# Editing a helical minibinder against PqqD

The surface this binder covers on coenzyme PQQ synthesis protein D (PqqD) from Victivallales is formed by short strands and their adjoining loops, near the start of the chain. It mixes aromatic and aliphatic side chains with charged ones.

Target sequence: MKVNPEIILREEFDGSAFLFNPDDGQIFGLNPTAKFIWKSLARDETPEQILAGLAEHSASPLPPEAEKDLNDFLLQLQDKGYLSRN

Starting sequence of the 83-residue minibinder: SEEVKRIFSEAREEIIKEIPNLSRKNRKKLIRIFIEFLREKDGKGVSYDRIGEIAMDFIKYVASKGDYKGDLREDFKKFVPNQ

This is the structural model for those sequences.
Amino acid sequence: MKVNPEIILREEFDGSAFLFNPDDGQIFGLNPTAKFIWKSLARDETPEQILAGLAEHSASPLPPEAEKDLNDFLLQLQDKGYLSRN
Amino acid sequence: SEEVKRIFSEAREEIIKEIPNLSRKNRKKLIRIFIEFLREKDGKGVSYDRIGEIAMDFIKYVASKGDYKGDLREDFKKFVPNQ
Repeated sequence: MKVNPEIILREEFDGSAFLFNPDDGQIFGLNPTAKFIWKSLARDETPEQILAGLAEHSASPLPPEAEKDLNDFLLQLQDKGYLSRN
Repeated sequence: SEEVKRIFSEAREEIIKEIPNLSRKNRKKLIRIFIEFLREKDGKGVSYDRIGEIAMDFIKYVASKGDYKGDLREDFKKFVPNQ
């Protein structure tokens, strides 16, 4: 899976970001965790690598459902057209 | 910021309205050029209103060409008064 190259990332000075889809005008807000995930996907990292990176850069231990939450978020991005399949 | 989100949405709508024959690829490129311009000028005393004016004027410039075949990045660089 890989990021849709048509989607534009805008990073804000406060550490947040949003995705802009120029085809339909959709805006999707990213909190800092979601921004980290998106940037990891843009580097072709696997979900396993993303989860490890989240654990390493988190101030707190990841909750026990972190892997499920990551996978649910990746599905949400696919449903919105932000991620493509092979 | 809400102002930046509005600028992106308005630029997209204006491109569709004024240049309806512009390909999706070139529309994305033009929006990306404006995003880069906004980032370059952000915090340098240039208002969002002024940035929006320059973007709208460039959209009209491209629209005036009919079947546009130029280089959007190079043409925008020449179009901006301070660059």

All structures and binding outcomes described here come from computation, and none has been measured. Each design is made from, and compared with, the best one so far, called the working design. Edits always refer to binder residues.

## Design 1: F8S

F8S, in helix 1, ranks worse than the starting design. The edit exchanges a large aromatic ring for a small polar group, but the model places neither binder reliably on the target, so no contact explains the result.

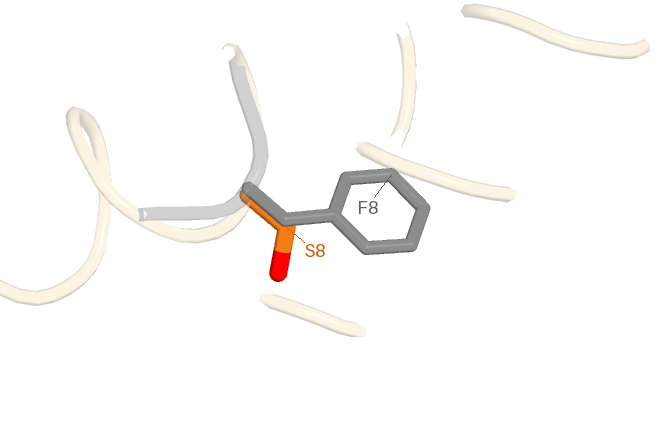
F8S with the old binder laid onto the new pose, old side chain gray and new one orange; target residues, blue in close-ups, are too distant to be drawn here. Dashes in these pictures mark polar contacts in a single prediction; the discussion ignores those that don't recur across predictions.

## Design 2: R27Q/R32W/D42V

With R27Q/R32W/D42V, predicted binding is reduced. Three charged side chains in helix 2 become neutral at once. The binder's placement remains uncertain, and the loss cannot be assigned to any one edit.

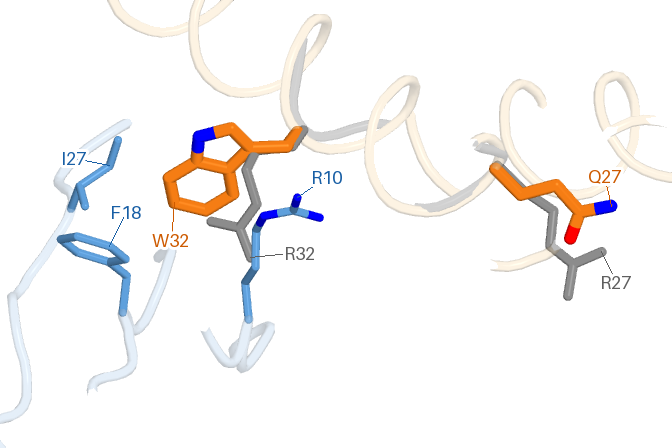
R32W and R27Q, with the old binder laid onto the new pose, and target R10, F18 and I27.

## Design 3: S9W

S9W is computed to be unfavorable. A bulky indole replaces a small hydroxyl side chain in helix 1, again with no dependable pose to interpret. The starting sequence remains the working design.

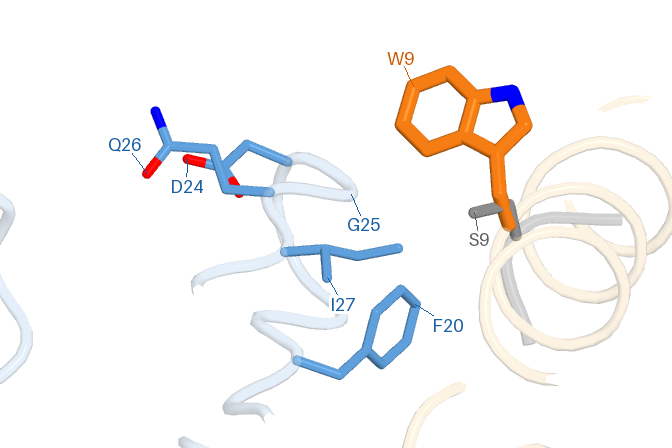
S9W with target F20, D24, G25, Q26 and I27.

## Design 4: I35F

I35F, in helix 2, ranks better and becomes the working design. The model now settles on a pose, in which F35 lies against target I8 and R10. The broader side chain plausibly gives the helix more nonpolar surface to rest on this strand.

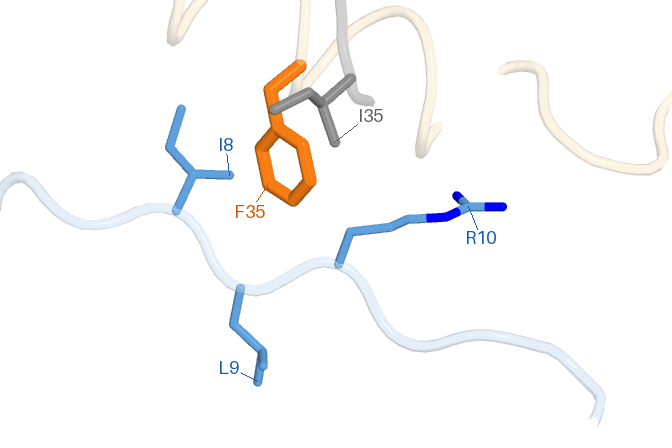
I35F with target I8, L9 and R10.

## Design 5: R32E

Predicted affinity decreases with R32E. In the working design, this helix 2 arginine hydrogen-bonds to the backbone of target P5 and E6. Glutamate cannot donate such bonds, which may be why the pose becomes uncertain in this background.

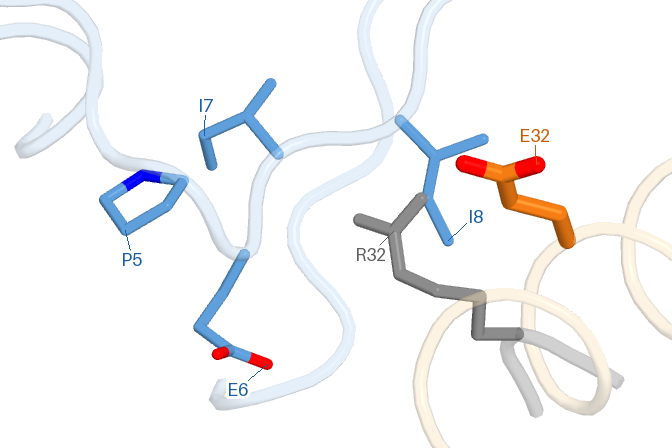
R32E with target P5, E6, I7 and I8.

## Design 6: D42W

D42W ranks far worse. D42, late in helix 2, forms a salt bridge with target R10, and with tryptophan there the binder has no well-defined placement. Both the lost charge and the added bulk could contribute.

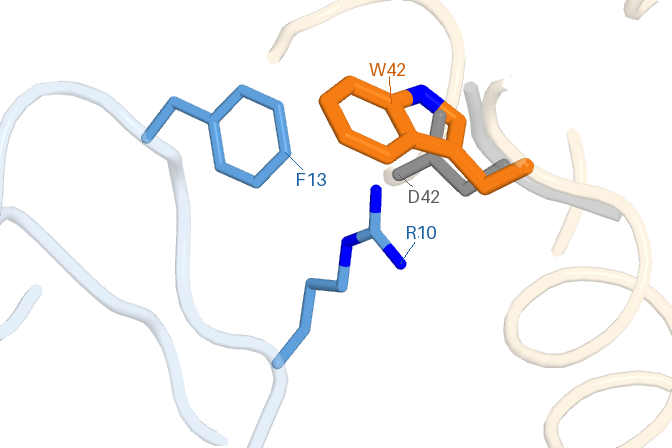
D42W with target R10 and F13.

## Design 7: I31Y

The I31Y variant is less likely to bind, by the model. I31, in helix 2, rests on target F20 and P22, whereas the tyrosine variant cannot be positioned with confidence. A long ring with a polar tip may fit this nonpolar patch poorly.

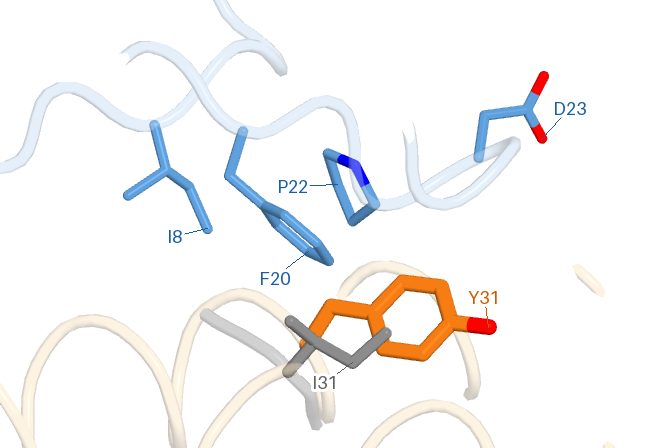
I31Y laid onto the earlier design's pose, with target I8, F20, P22 and D23.

## Design 8: I31V

I31V leaves predicted binding essentially unchanged. Valine keeps the packing against target F20 and P22, and binder R32 gains a hydrogen bond to the backbone of target I7. Taken with design 7, this suggests that the site suits compact aliphatic side chains. The working design keeps I31.

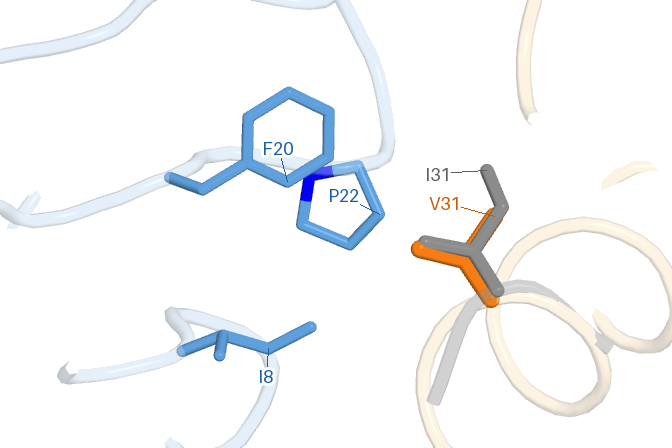
I31V with target I8, F20 and P22.

## Design 9: L38I

Predicted affinity increases with L38I, and the edit is carried forward. Either side chain only grazes target R10 from helix 2, and binder R32 loses its hydrogen bond to the backbone of target E6. The contacts do not explain the gain.

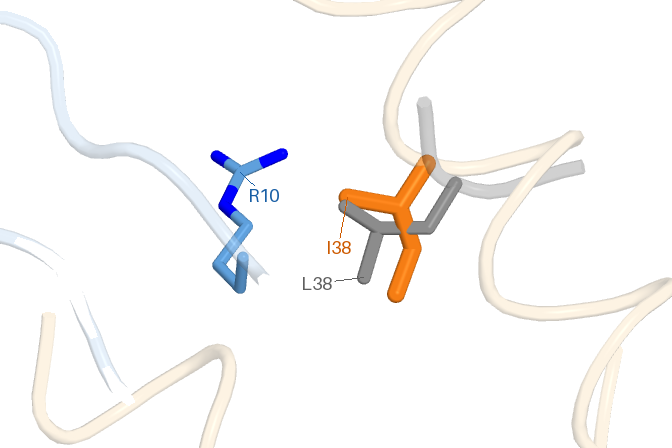
L38I with target R10.

## Design 10: R32E

R32E, now made alongside I38, ranks worse. The arginine's hydrogen bond to the backbone of target P5 is removed, and the pose again becomes unreliable. This working design appears to depend on a donor reaching that loop.

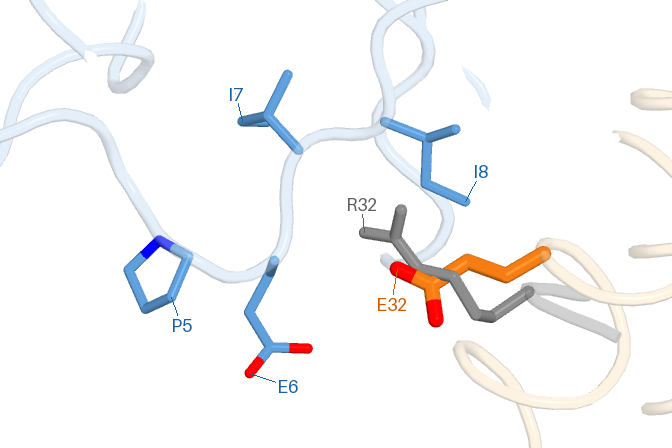
R32E with target residues P5 through I8.

## Design 11: D42E

D42E ranks about the same and is not kept. The longer glutamate preserves the salt bridge with target R10, so either acid seems able to serve here. Elsewhere, binder V4 loses its packing against target F18, and binder Y48 its hydrogen bond to target R10, with no clear net cost.

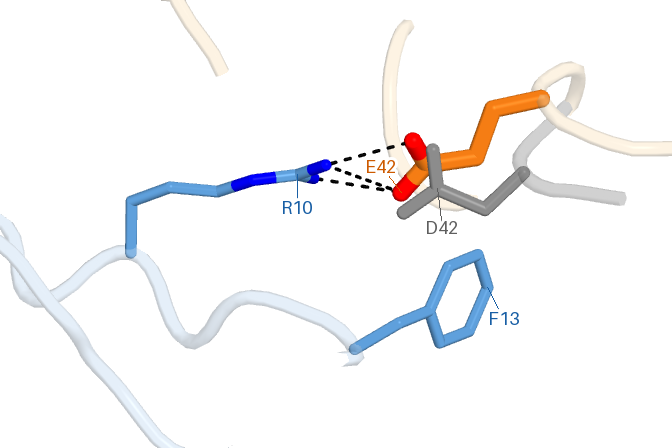
D42E with target R10 and F13.

## Design 12: G43L

G43L, in helix 2, is computed to be unfavorable. Glycine lies just within reach of target F13, while leucine finds no consistent partner on the target. The edit probably adds nonpolar surface without burying it in this background.

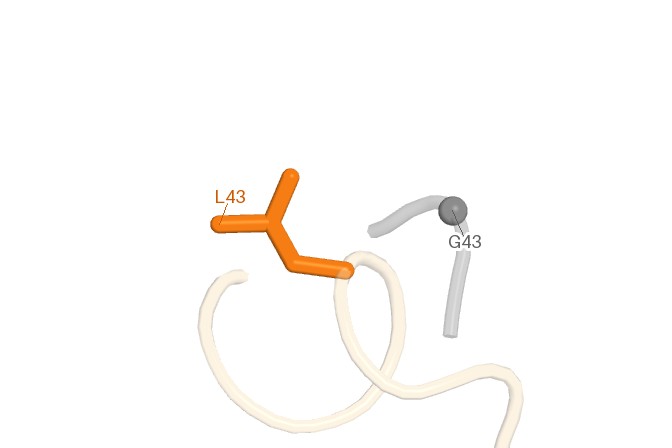
G43L, with no target residue near enough to be drawn.

## Design 13: F35L/D42E/G43L

With F35L/D42E/G43L, predicted binding is greatly improved, and all three edits enter the working design. Beforehand, F35 sits against target I8 and L9; L35 lies on target R10 instead. E42 retains the salt bridge with target R10, and both E42 and L43 pack against target F13.

Contacts also shift earlier in helix 2. Binder K28 gives up its salt bridge and packing with target D23 and hydrogen-bonds to the backbone of target P5. Binder R32 moves its backbone bond from target P5 to I7, and binder I31 gains contact with target I8.

Alone, D42E is neutral and G43L unfavorable, while F35L has no separate test. One reading is that the smaller residue at 35 lets the helix settle so that positions 42 and 43 reach target F13, but the credit belongs to the combination.

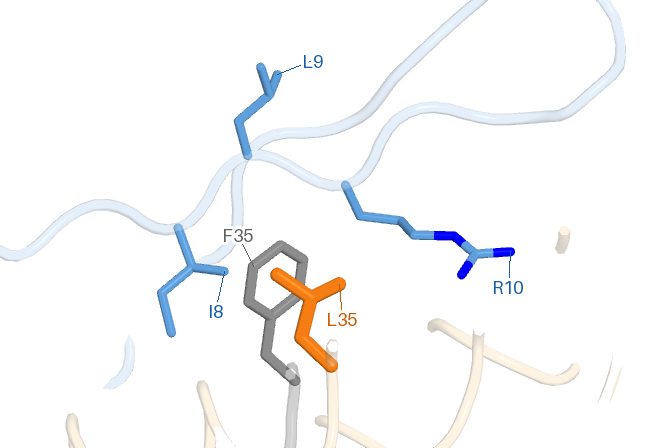
F35L with target I8, L9 and R10.

## Design 14: K5M/S9L/R32W

Predicted affinity decreases sharply with K5M/S9L/R32W. In helix 1, M5 keeps lysine's packing against target F18 and I27. L9 presses on target G25 and I27, where serine only brushes target F20 and I27. W32 stays against target I8 but loses the hydrogen bond to the backbone of target I7. No single edit can be blamed, but more hydrophobic side chains clearly do not guarantee a better prediction.

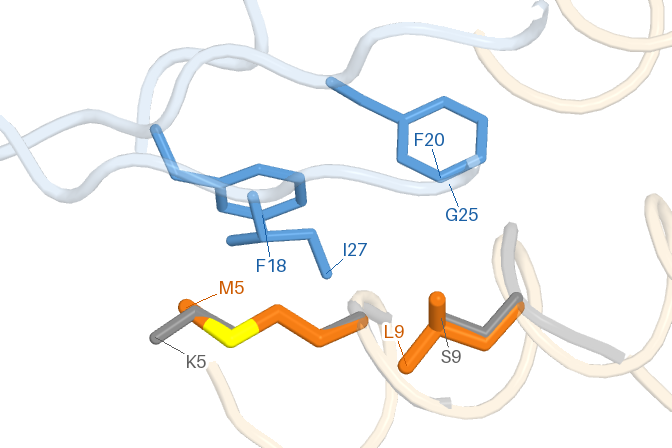
K5M and S9L with target F18, F20, G25 and I27.

## Design 15: V4S

V4S, in helix 1, makes the design far less likely to bind, by the model. Valine packs against target R10 and F18; serine still touches the ring and hydrogen-bonds to the arginine.

The effects spread. Binder K28 loses its bond to the backbone of target P5, and binder I31 leaves target I8 and F20. New contacts form from binder F8 to target R10, binder R32 to the target P5 backbone, and binder L35 to target I8. Valine's nonpolar bulk seems to help seat the whole interface in a way that a hydrogen bond does not replace.

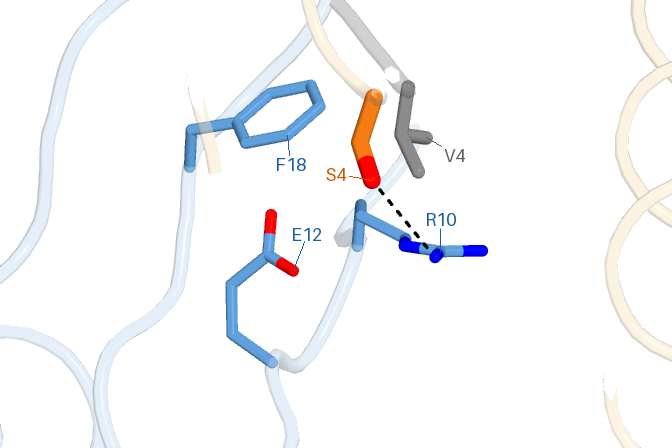
V4S with target R10, E12 and F18.

## Design 16: R12H

R12H ranks worse. From helix 1, either side chain packs against target F20, P22, D24 and G25. Arginine hydrogen-bonds to the backbone of target P22 and D23, histidine to that of target P22 and G25. Binder R32 also loses its bond to target I7. Arginine's reach and positive charge probably suit this acidic loop better.

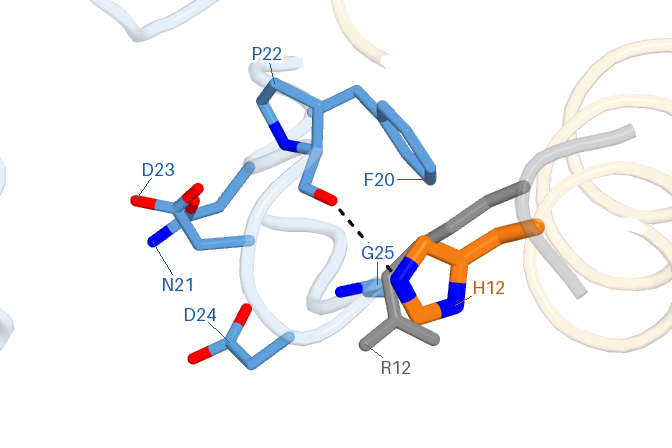
R12H with target residues F20 through G25.

## Design 17: R39G

Predicted binding is reduced by R39G. The helix 2 arginine sits near the like charge of target R10, but it also hydrogen-bonds to the backbone of target E11 and packs against target F13. Glycine makes only a glancing contact with target R10. The lost interactions, and perhaps glycine's low helix propensity, appear to outweigh any relief from repulsion.

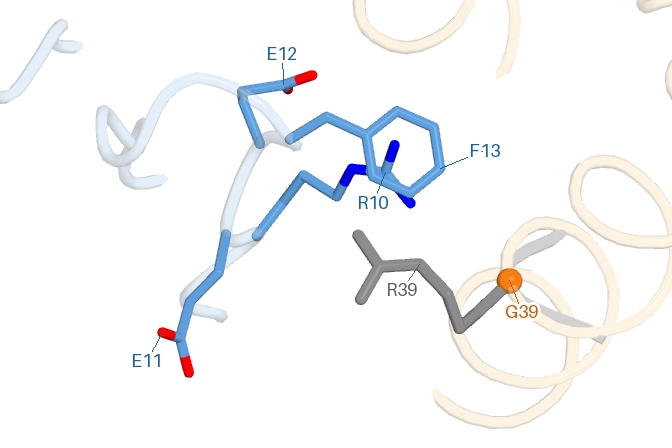
R39G with target R10, E11, E12 and F13.

## Design 18: K5M

K5M on its own is computed to be unfavorable. Methionine and lysine both lie against target F18 and I27, so the contacts offer no explanation. The loss is smaller than in design 14, suggesting that S9L, R32W or their combination adds to the cost there.

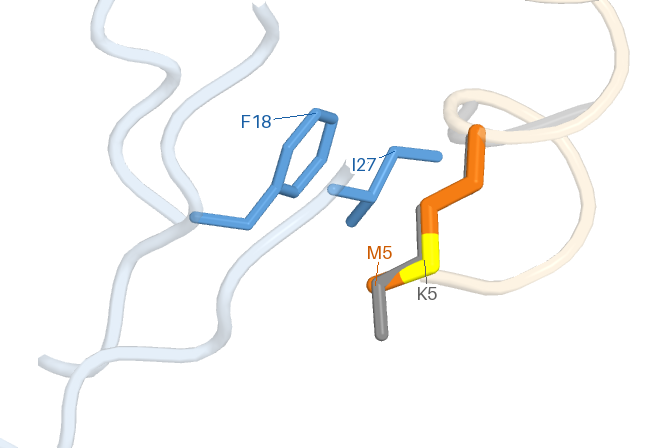
K5M with target F18 and I27.

## Design 19: R32E

R32E, made in the working design from design 13, ranks better and is kept. Glutamate loses the hydrogen bond to the backbone of target I7 but still packs against target I8, which binder K28 now touches too.

In designs 5 and 10, this edit removes the residue bonded to the backbone of target P5. Here binder K28 makes that bond, which may free position 32 to change. Glutamate could also steady K28, one helical turn away, through their opposite charges, though this is an inference.

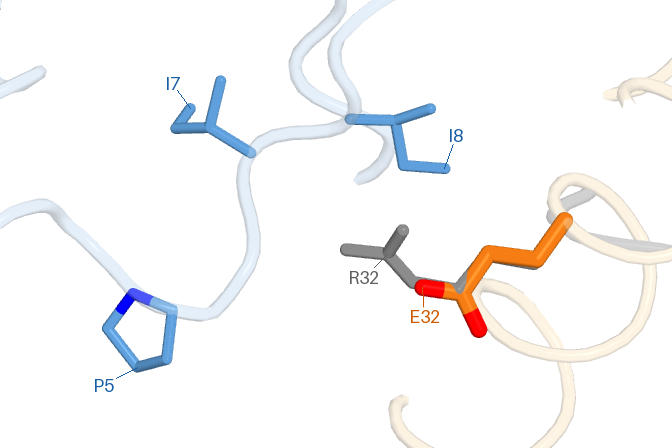
R32E with target P5, I7 and I8.

## The combined edits: R32E/I35L/L38I/D42E/G43L

Design 19 is the best overall. It ranks far better than the start, and its interface is predicted with confidence. All five differences lie in helix 2.

Final sequence: SEEVKRIFSEAREEIIKEIPNLSRKNRKKLIEIFLEFIREKELKGVSYDRIGEIAMDFIKYVASKGDYKGDLREDFKKFVPNQ

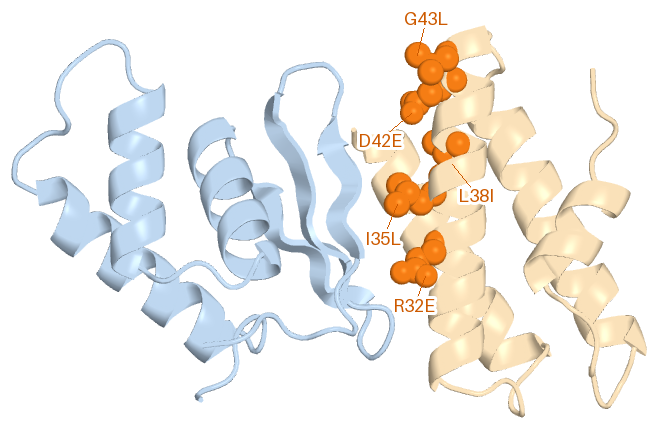
The final complex, with the target pale blue, the binder pale orange and side chains that differ from the start as orange spheres.

## What this target wants from a binder

On helix 1, the predictions favor nonpolar packing over the target's strands. Binder V4, F8 and the hydrocarbon stem of K5 together cover target F18, F20 and I27. A long, positive hydrogen-bond donor at position 12 suits the loop around target P22 and D23, and binder R24 and R27, from helix 2, form salt bridges with target D23.

Further along helix 2, they favor aliphatic side chains: isoleucine or valine at 31, leucine at 35 and isoleucine at 38. An acid at 42 pairs with target R10, while binder R39, E42 and L43 gather around target F13. Leucine at 43 is favored only in company with L35 and E42. A donor to the backbone of target P5 also appears important, and glutamate at 32 is favored only where binder K28 fills that role.

The predictions argue against serine at 4, methionine at 5, histidine at 12, glycine at 39, and the bulky aromatics tried at 31 and 42. They also favor judging each edit in its current setting, because the same side chain can lower or raise predicted affinity depending on what its neighbors supply.